The surface covered by this binder is made of two loop regions and a short stretch of helix on a matrin-type domain-containing protein from Enterobacterales. The binder, a helical miniprotein of 69 residues, lay across it mainly with its second helix. All structures and binding outcomes described here were predicted by computer, not measured.

Target sequence: MALKRDKHDAVFSELVRERTNWCCDYCGNYFHHDHGNLHCSHFKSRRYKATRYHPFNAFAHCAGCHRKLGEDPYEFTIHANITYGEMTIDRVAHLAAVPIRLKPWQMDEIYQHMKTERKRLRELRAGGNIWRIEFTLPDWYQEGITYRMGEAA

Starting binder: MTEFEELFQEVFRELQKEEEIEPLKGPLAPEFYFKARNFLLRVYVENGGKISREEMMKLMREEYEKFIR

Each step made one or two substitutions in the best design so far, called the reference, and was compared with it. At first the reference was the starting binder.

The first step was Phe12Lys, in the binder's first helix, where the phenylalanine rested against target Trp131. The modelled interface deteriorated sharply. The variant could not be placed on the target with confidence, perhaps because a flexible, charged chain is a poor substitute for an aromatic ring beside tryptophan.

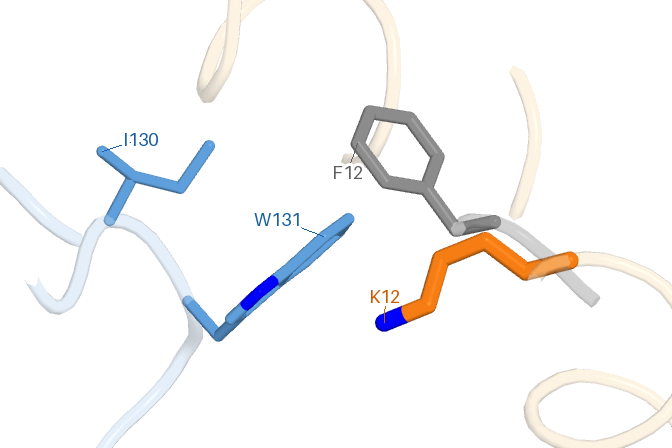
Phe12Lys near target Ile130 and Trp131, with the old side chain in gray, the new one in orange and target residues in blue. Here and below, any dashes link polar atoms that lie close in one sampled model; only those that persist from model to model count as bonds in the text.

Leu41Met changed a second-helix residue that lay against target Ile82. By the model, this variant was far less likely to bind, and it had no reliable bound position. Both side chains are nonpolar, so leucine's branched shape may have mattered.

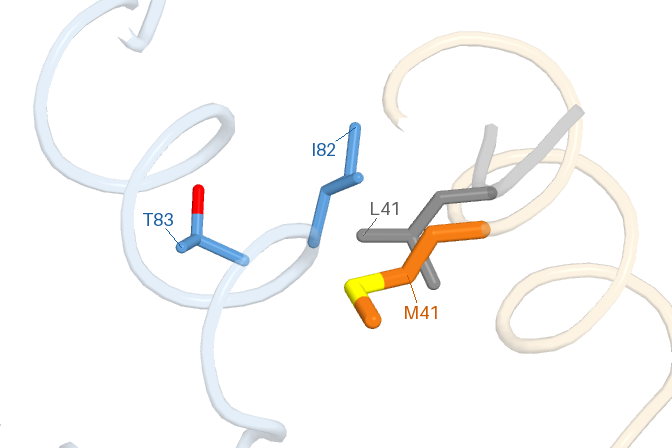
Leu41Met beside target Ile82 and Thr83.

Asn38Lys replaced a residue that hydrogen-bonded to the backbone of target Asp25 and Tyr26. Predicted binding became much less likely. The lysine kept a backbone hydrogen bond to Tyr26 and leaned on that residue, but lost the bond to Asp25. A long, charged side chain probably fitted poorly so close to the loop.

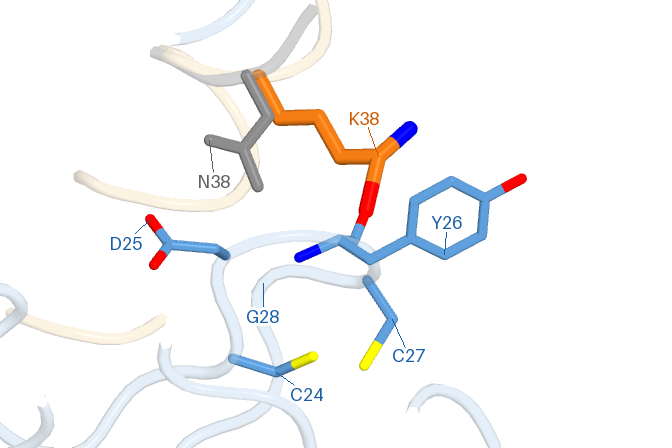
Asn38Lys against the target loop from Cys24 to Gly28.

Asn38Ser and Leu41Val together shortened the binder's contacts with the Asp25–Tyr26 backbone and with Ile82 on the target. The modelled interface suffered badly, and no dependable complex emerged. Either smaller residue may have fallen short of its partner.

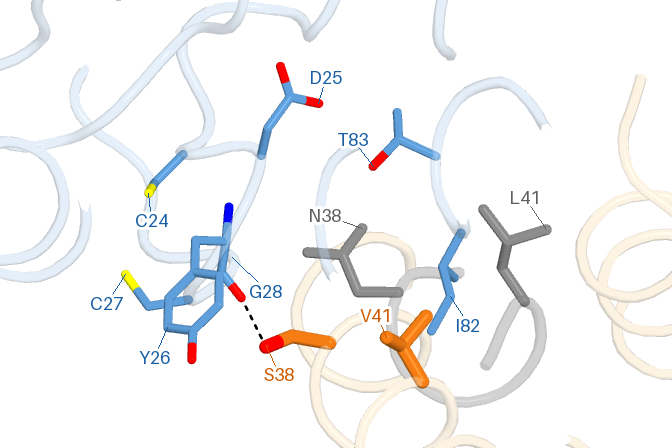
Asn38Ser and Leu41Val with target Cys24 to Gly28, Ile82 and Thr83.

Glu5Trp altered a first-helix position with no consistent target contact. The model judged the variant far less likely to bind and left its placement uncertain. The old contacts offer no explanation.

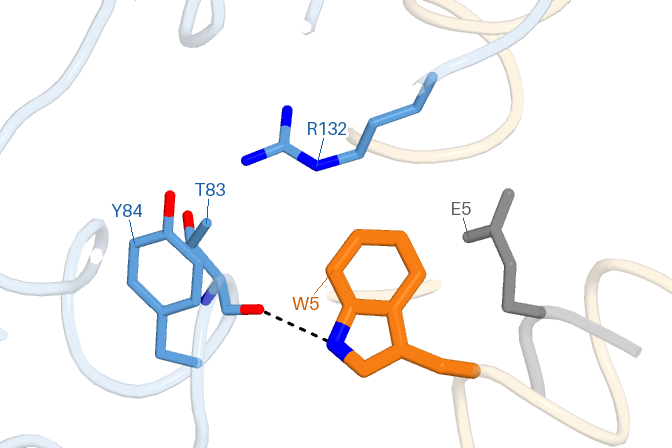
Glu5Trp with target Thr83, Tyr84 and Arg132.

Glu5Trp was then paired with Pro27Val, which replaced a binder proline that only grazed target Tyr30. The modelled interface deteriorated greatly, with no trustworthy arrangement of the chains. Since the tryptophan had done as much alone, little could be learned about the valine.

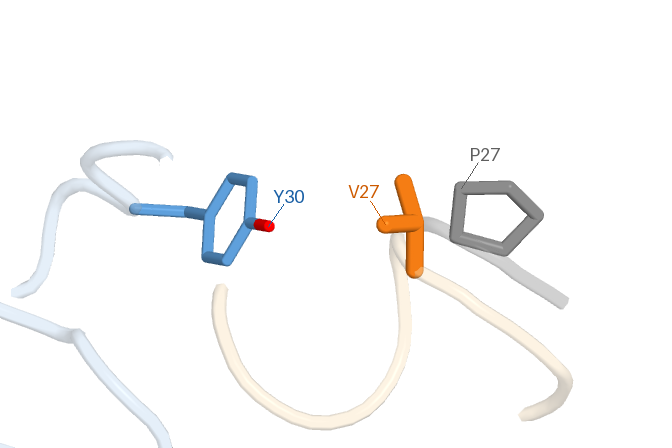
Pro27Val beside target Tyr30.

Glu31Leu changed a second-helix glutamate that lay along target Asn29 and Tyr30. The computed prospects of binding fell steeply, and the binder found no convincing position. A wholly nonpolar side chain may have been ill suited to this partly polar stretch of loop.

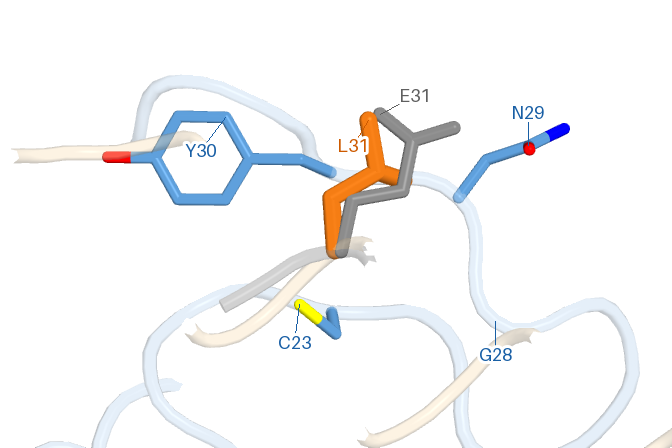
Glu31Leu facing target Cys23, Gly28, Asn29 and Tyr30.

Glu31Asp shortened that same side chain, while Val45Thr put a hydroxyl on a residue touching target Ile82. The pair was far less likely to bind, by the model, which gave no credible complex. Shorter reach at one site or added polarity at the other could have been responsible.

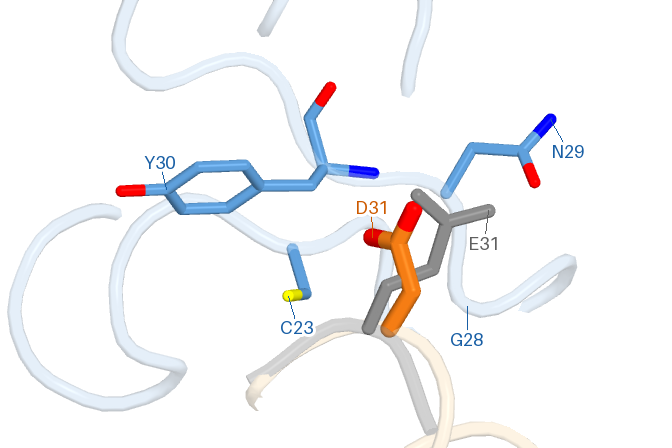
Glu31Asp near target Cys23, Gly28, Asn29 and Tyr30.

Arg13Lys, at a first-helix residue that brushed target Trp131, came with Glu31Gly, which removed the side chain lying on target Asn29 and Tyr30. The modelled interface plainly deteriorated. Lys13 settled against Trp131, but Gly31 only skimmed target Cys23, Gly28 and Tyr30, and binder Phe34 lost its own contact with Trp131. The lost packing probably outweighed the gain.

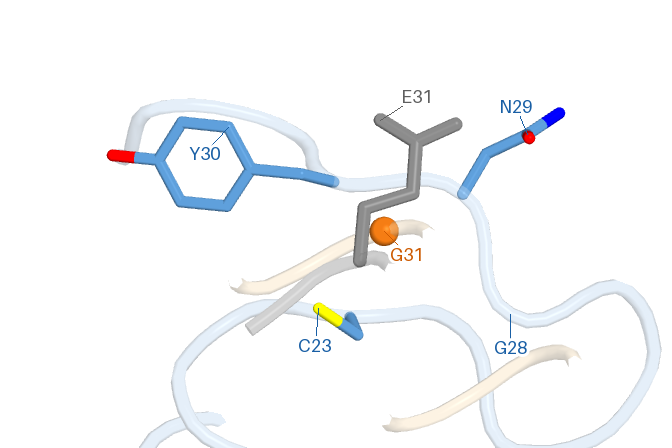
Glu31Gly with target Cys23, Gly28, Asn29 and Tyr30.

Pro30Val and Glu31Ala changed neighbouring binder residues, the proline resting on target Asn21 and Tyr30 and the glutamate on Asn29 and Tyr30. Binding looked much less likely in the model, which could not settle on a placement. Losing the glutamate may have been enough, although the two effects were not separated.

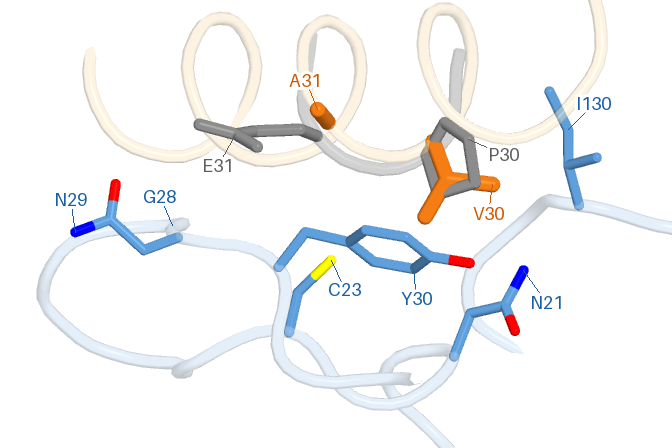
Pro30Val and Glu31Ala with target Asn21, Cys23, Gly28 to Tyr30, and Ile130.

Tyr33His and Leu41Met replaced second-helix residues that met target Trp131 and Ile82, respectively. There was a large deterioration in the modelled interface, and the bound position was unresolved. The methionine had already caused such a loss alone, so the histidine's effect stayed unknown.

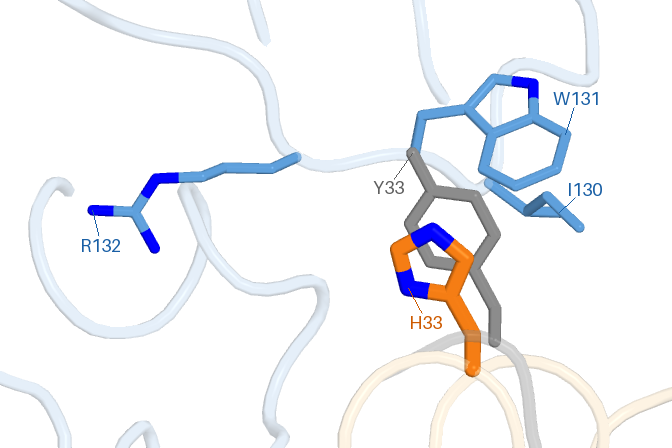
Tyr33His beside target Ile130, Trp131 and Arg132.

Arg13Lys was next combined with Leu41Met, changing the light touch on target Trp131 and the contact with Ile82. By the model, this binder too was far less likely to bind. It lacked a reliable placement, like the other designs with Met41, which made the methionine the likelier cause.

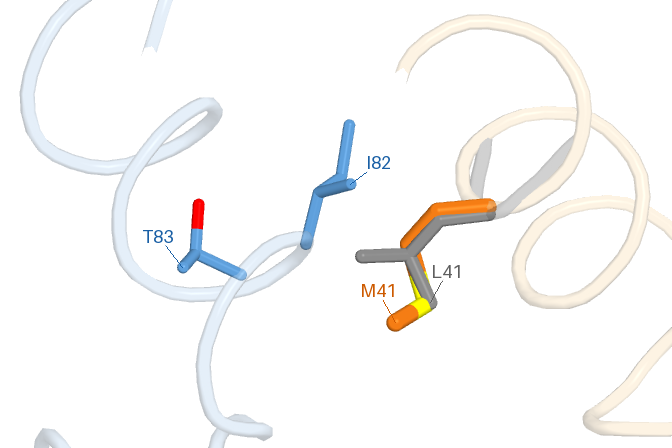
Leu41Met with target Ile82 and Thr83.

Asn38Ile returned to the residue that hydrogen-bonded to the backbone of target Asp25 and Tyr26. The modelled interface improved greatly, and this design became the reference. Isoleucine cannot form those side-chain hydrogen bonds, and it packed against both residues instead. Considered alongside lysine and serine, it suggested that the site preferred a compact, nonpolar group large enough to cover the loop. Polar groups must shed water to pair up, so their hydrogen bonds can be worth less than a snug fit.

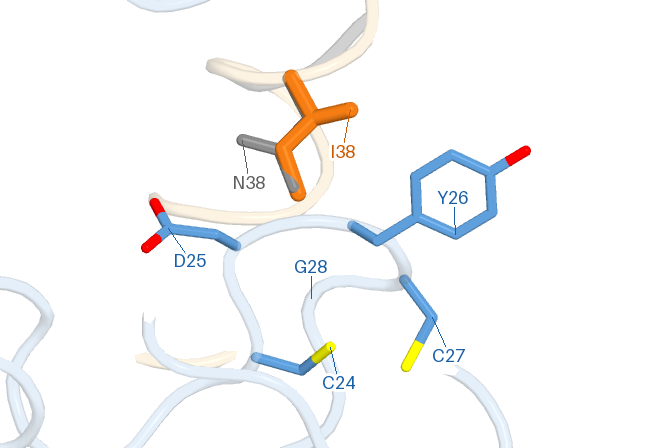
Arrangement of Asn38Ile beside target Cys24 to Gly28.

On the Ile38 design, Arg37Glu reversed a positive charge lying close to target Arg132, and Arg42Ile replaced a residue resting on target Ile82. The model rated the result much less likely to bind. Glu37 hardly reached Arg132, Ile42 still met Ile82, and binder Phe34 lost contact with target Asn21. The charge reversal yielded no salt bridge, but which substitution did the damage was unclear.

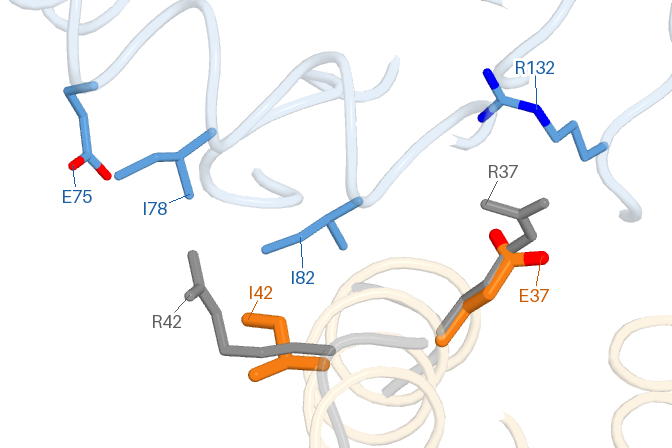
Arg42Ile and Arg37Glu with target Glu75, Ile78, Ile82 and Arg132.

Ile21Leu, in a binder loop with no regular target contact, was tested with Pro30Ile, whose proline now lay on target Tyr30 and Ile130. The modelled interface clearly improved, and both substitutions entered the reference. Leu21 made no lasting contact either, while Ile30 kept the proline's partners and added target Asn21. The larger nonpolar side chain plausibly filled this space better, though it was not tested alone.

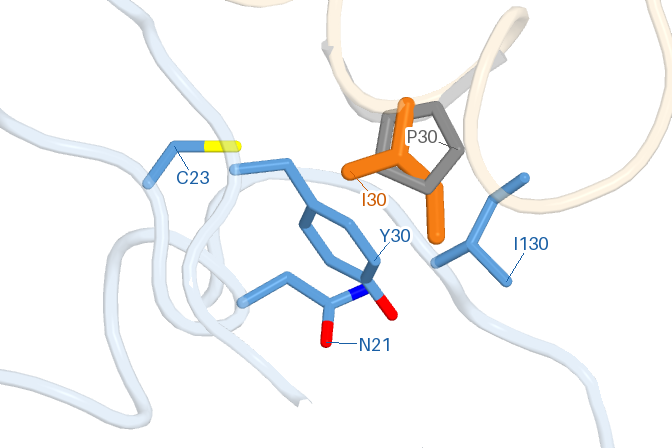
Pro30Ile among target Asn21, Cys23, Tyr30 and Ile130.

Glu5Gln neutralised a residue that by then just touched target Arg132, and Ile30Ala trimmed the side chain spanning target Asn21, Tyr30 and Ile130. The variant was far less likely to bind, by the model. Gln5 had no stable contact, and Ala30 retained only Asn21. Losing Tyr30 and Ile130 seemed the likelier cause, consistent with a need for bulk at binder position 30.

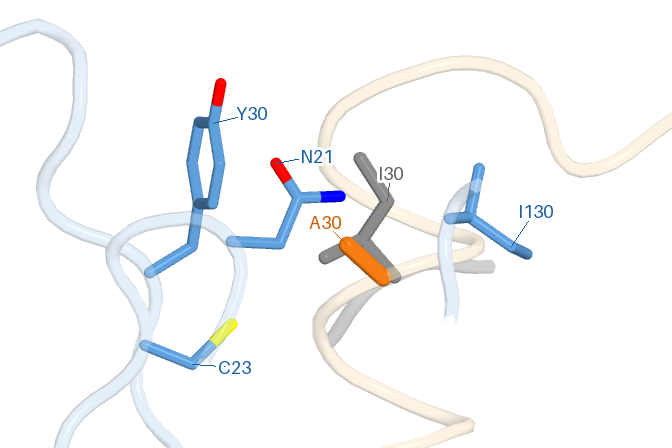
Ile30Ala with target Asn21, Cys23, Tyr30 and Ile130.

Gln16Met changed a first-helix residue with no persistent target contact, and Phe34Ser removed a second-helix ring that touched target Thr20, Asn21, Cys23, Trp131 and Arg132. Predicted binding became distinctly more likely, and the reference took both substitutions. Met16 remained uninvolved, while Ser34 sat against target Cys23 and Gly28 and hydrogen-bonded to the Gly28 backbone. Elsewhere, binder Arg13 packed on Trp131, and binder Glu31 and Tyr33 gained hydrogen bonds to the backbone of target Tyr30 and Arg132, respectively. The small serine may have let the helix seat more closely, although a contribution from Met16 could not be excluded.

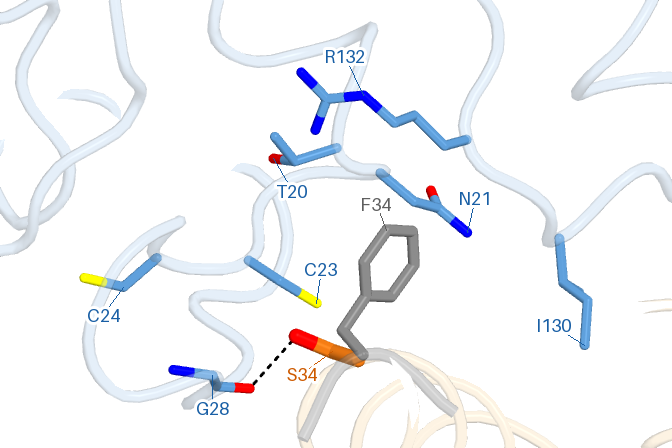
Phe34Ser with target Thr20, Asn21, Cys23, Cys24, Gly28, Ile130 and Arg132.

Glu5Ala removed a faint contact with target Arg132, while Leu41Gln changed the residue now lying on target Ile82 and Thr83. The modelled interface deteriorated noticeably. Ala5 made no regular contact. Gln41 kept both of leucine's partners and hydrogen-bonded to their backbone, and binder Arg37 came to rest on Arg132. The new bonds may not have repaid the loss of leucine's nonpolar fit, though the alanine could also have played a part.

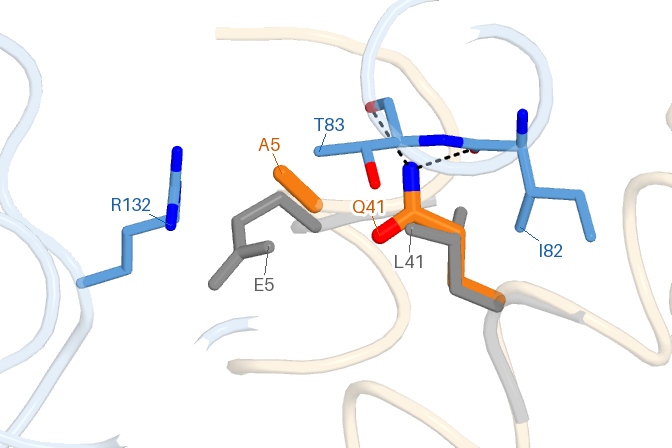
Leu41Gln and Glu5Ala with target Ile82, Thr83 and Arg132.

Glu5Asp shortened the glutamate that grazed target Arg132, and Glu63Gln altered a third-helix residue with no consistent target contact. The modelled interface was essentially unchanged, and the reference was retained. Neither new residue engaged the target steadily, suggesting that the touch on Arg132 counted for little.

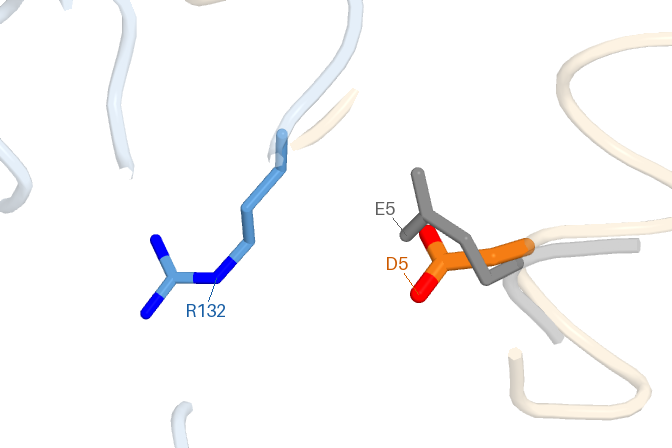
Glu5Asp near target Arg132.

The best design overall carried Gln16Met, Ile21Leu, Pro30Ile, Phe34Ser and Asn38Ile. Its interface was predicted with confidence, and by the model it was far more likely to bind than the starting binder.

Final binder: MTEFEELFQEVFRELMKEEELEPLKGPLAIEFYSKARIFLLRVYVENGGKISREEMMKLMREEYEKFIR

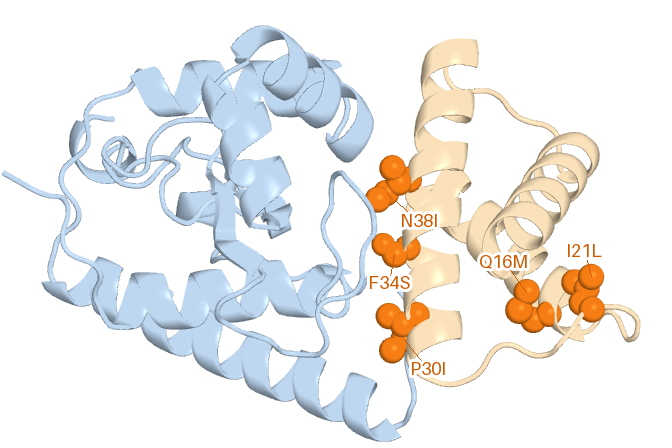
The whole final complex, with the target in pale blue, the binder in pale orange and side chains that differ from the start as orange spheres.

Against this target, the predictions favor a binder helix fitted closely along the loop from Asn21 to Tyr30. The clearest preference is for a compact, nonpolar isoleucine at binder position 38, over target Asp25. Paired substitutions also support a bulky nonpolar residue at position 30, between target Asn21, Tyr30 and Ile130, and a small serine at position 34 that can bond to the backbone of target Gly28. Binder Glu31 is best kept beside target Asn29 and Tyr30, since every design that replaced it fared worse in the model.

On either side of that loop, the predictions favor an aromatic Phe12 against target Trp131 and a branched, nonpolar Leu41 against target Ile82 and Thr83. Binder Gln9, Arg13 and Tyr33 also surround Trp131, Arg42 and Val45 cover Ile82, and Lys35 hydrogen-bonds to Asn29, though none was changed in isolation. The model disfavors lysine at binder positions 12 and 38, methionine at 41, leucine at 31, tryptophan at 5 and probably alanine at 30. It also cautions against trading a good nonpolar fit for an extra hydrogen bond, or assuming that an opposite charge near target Arg132 will help.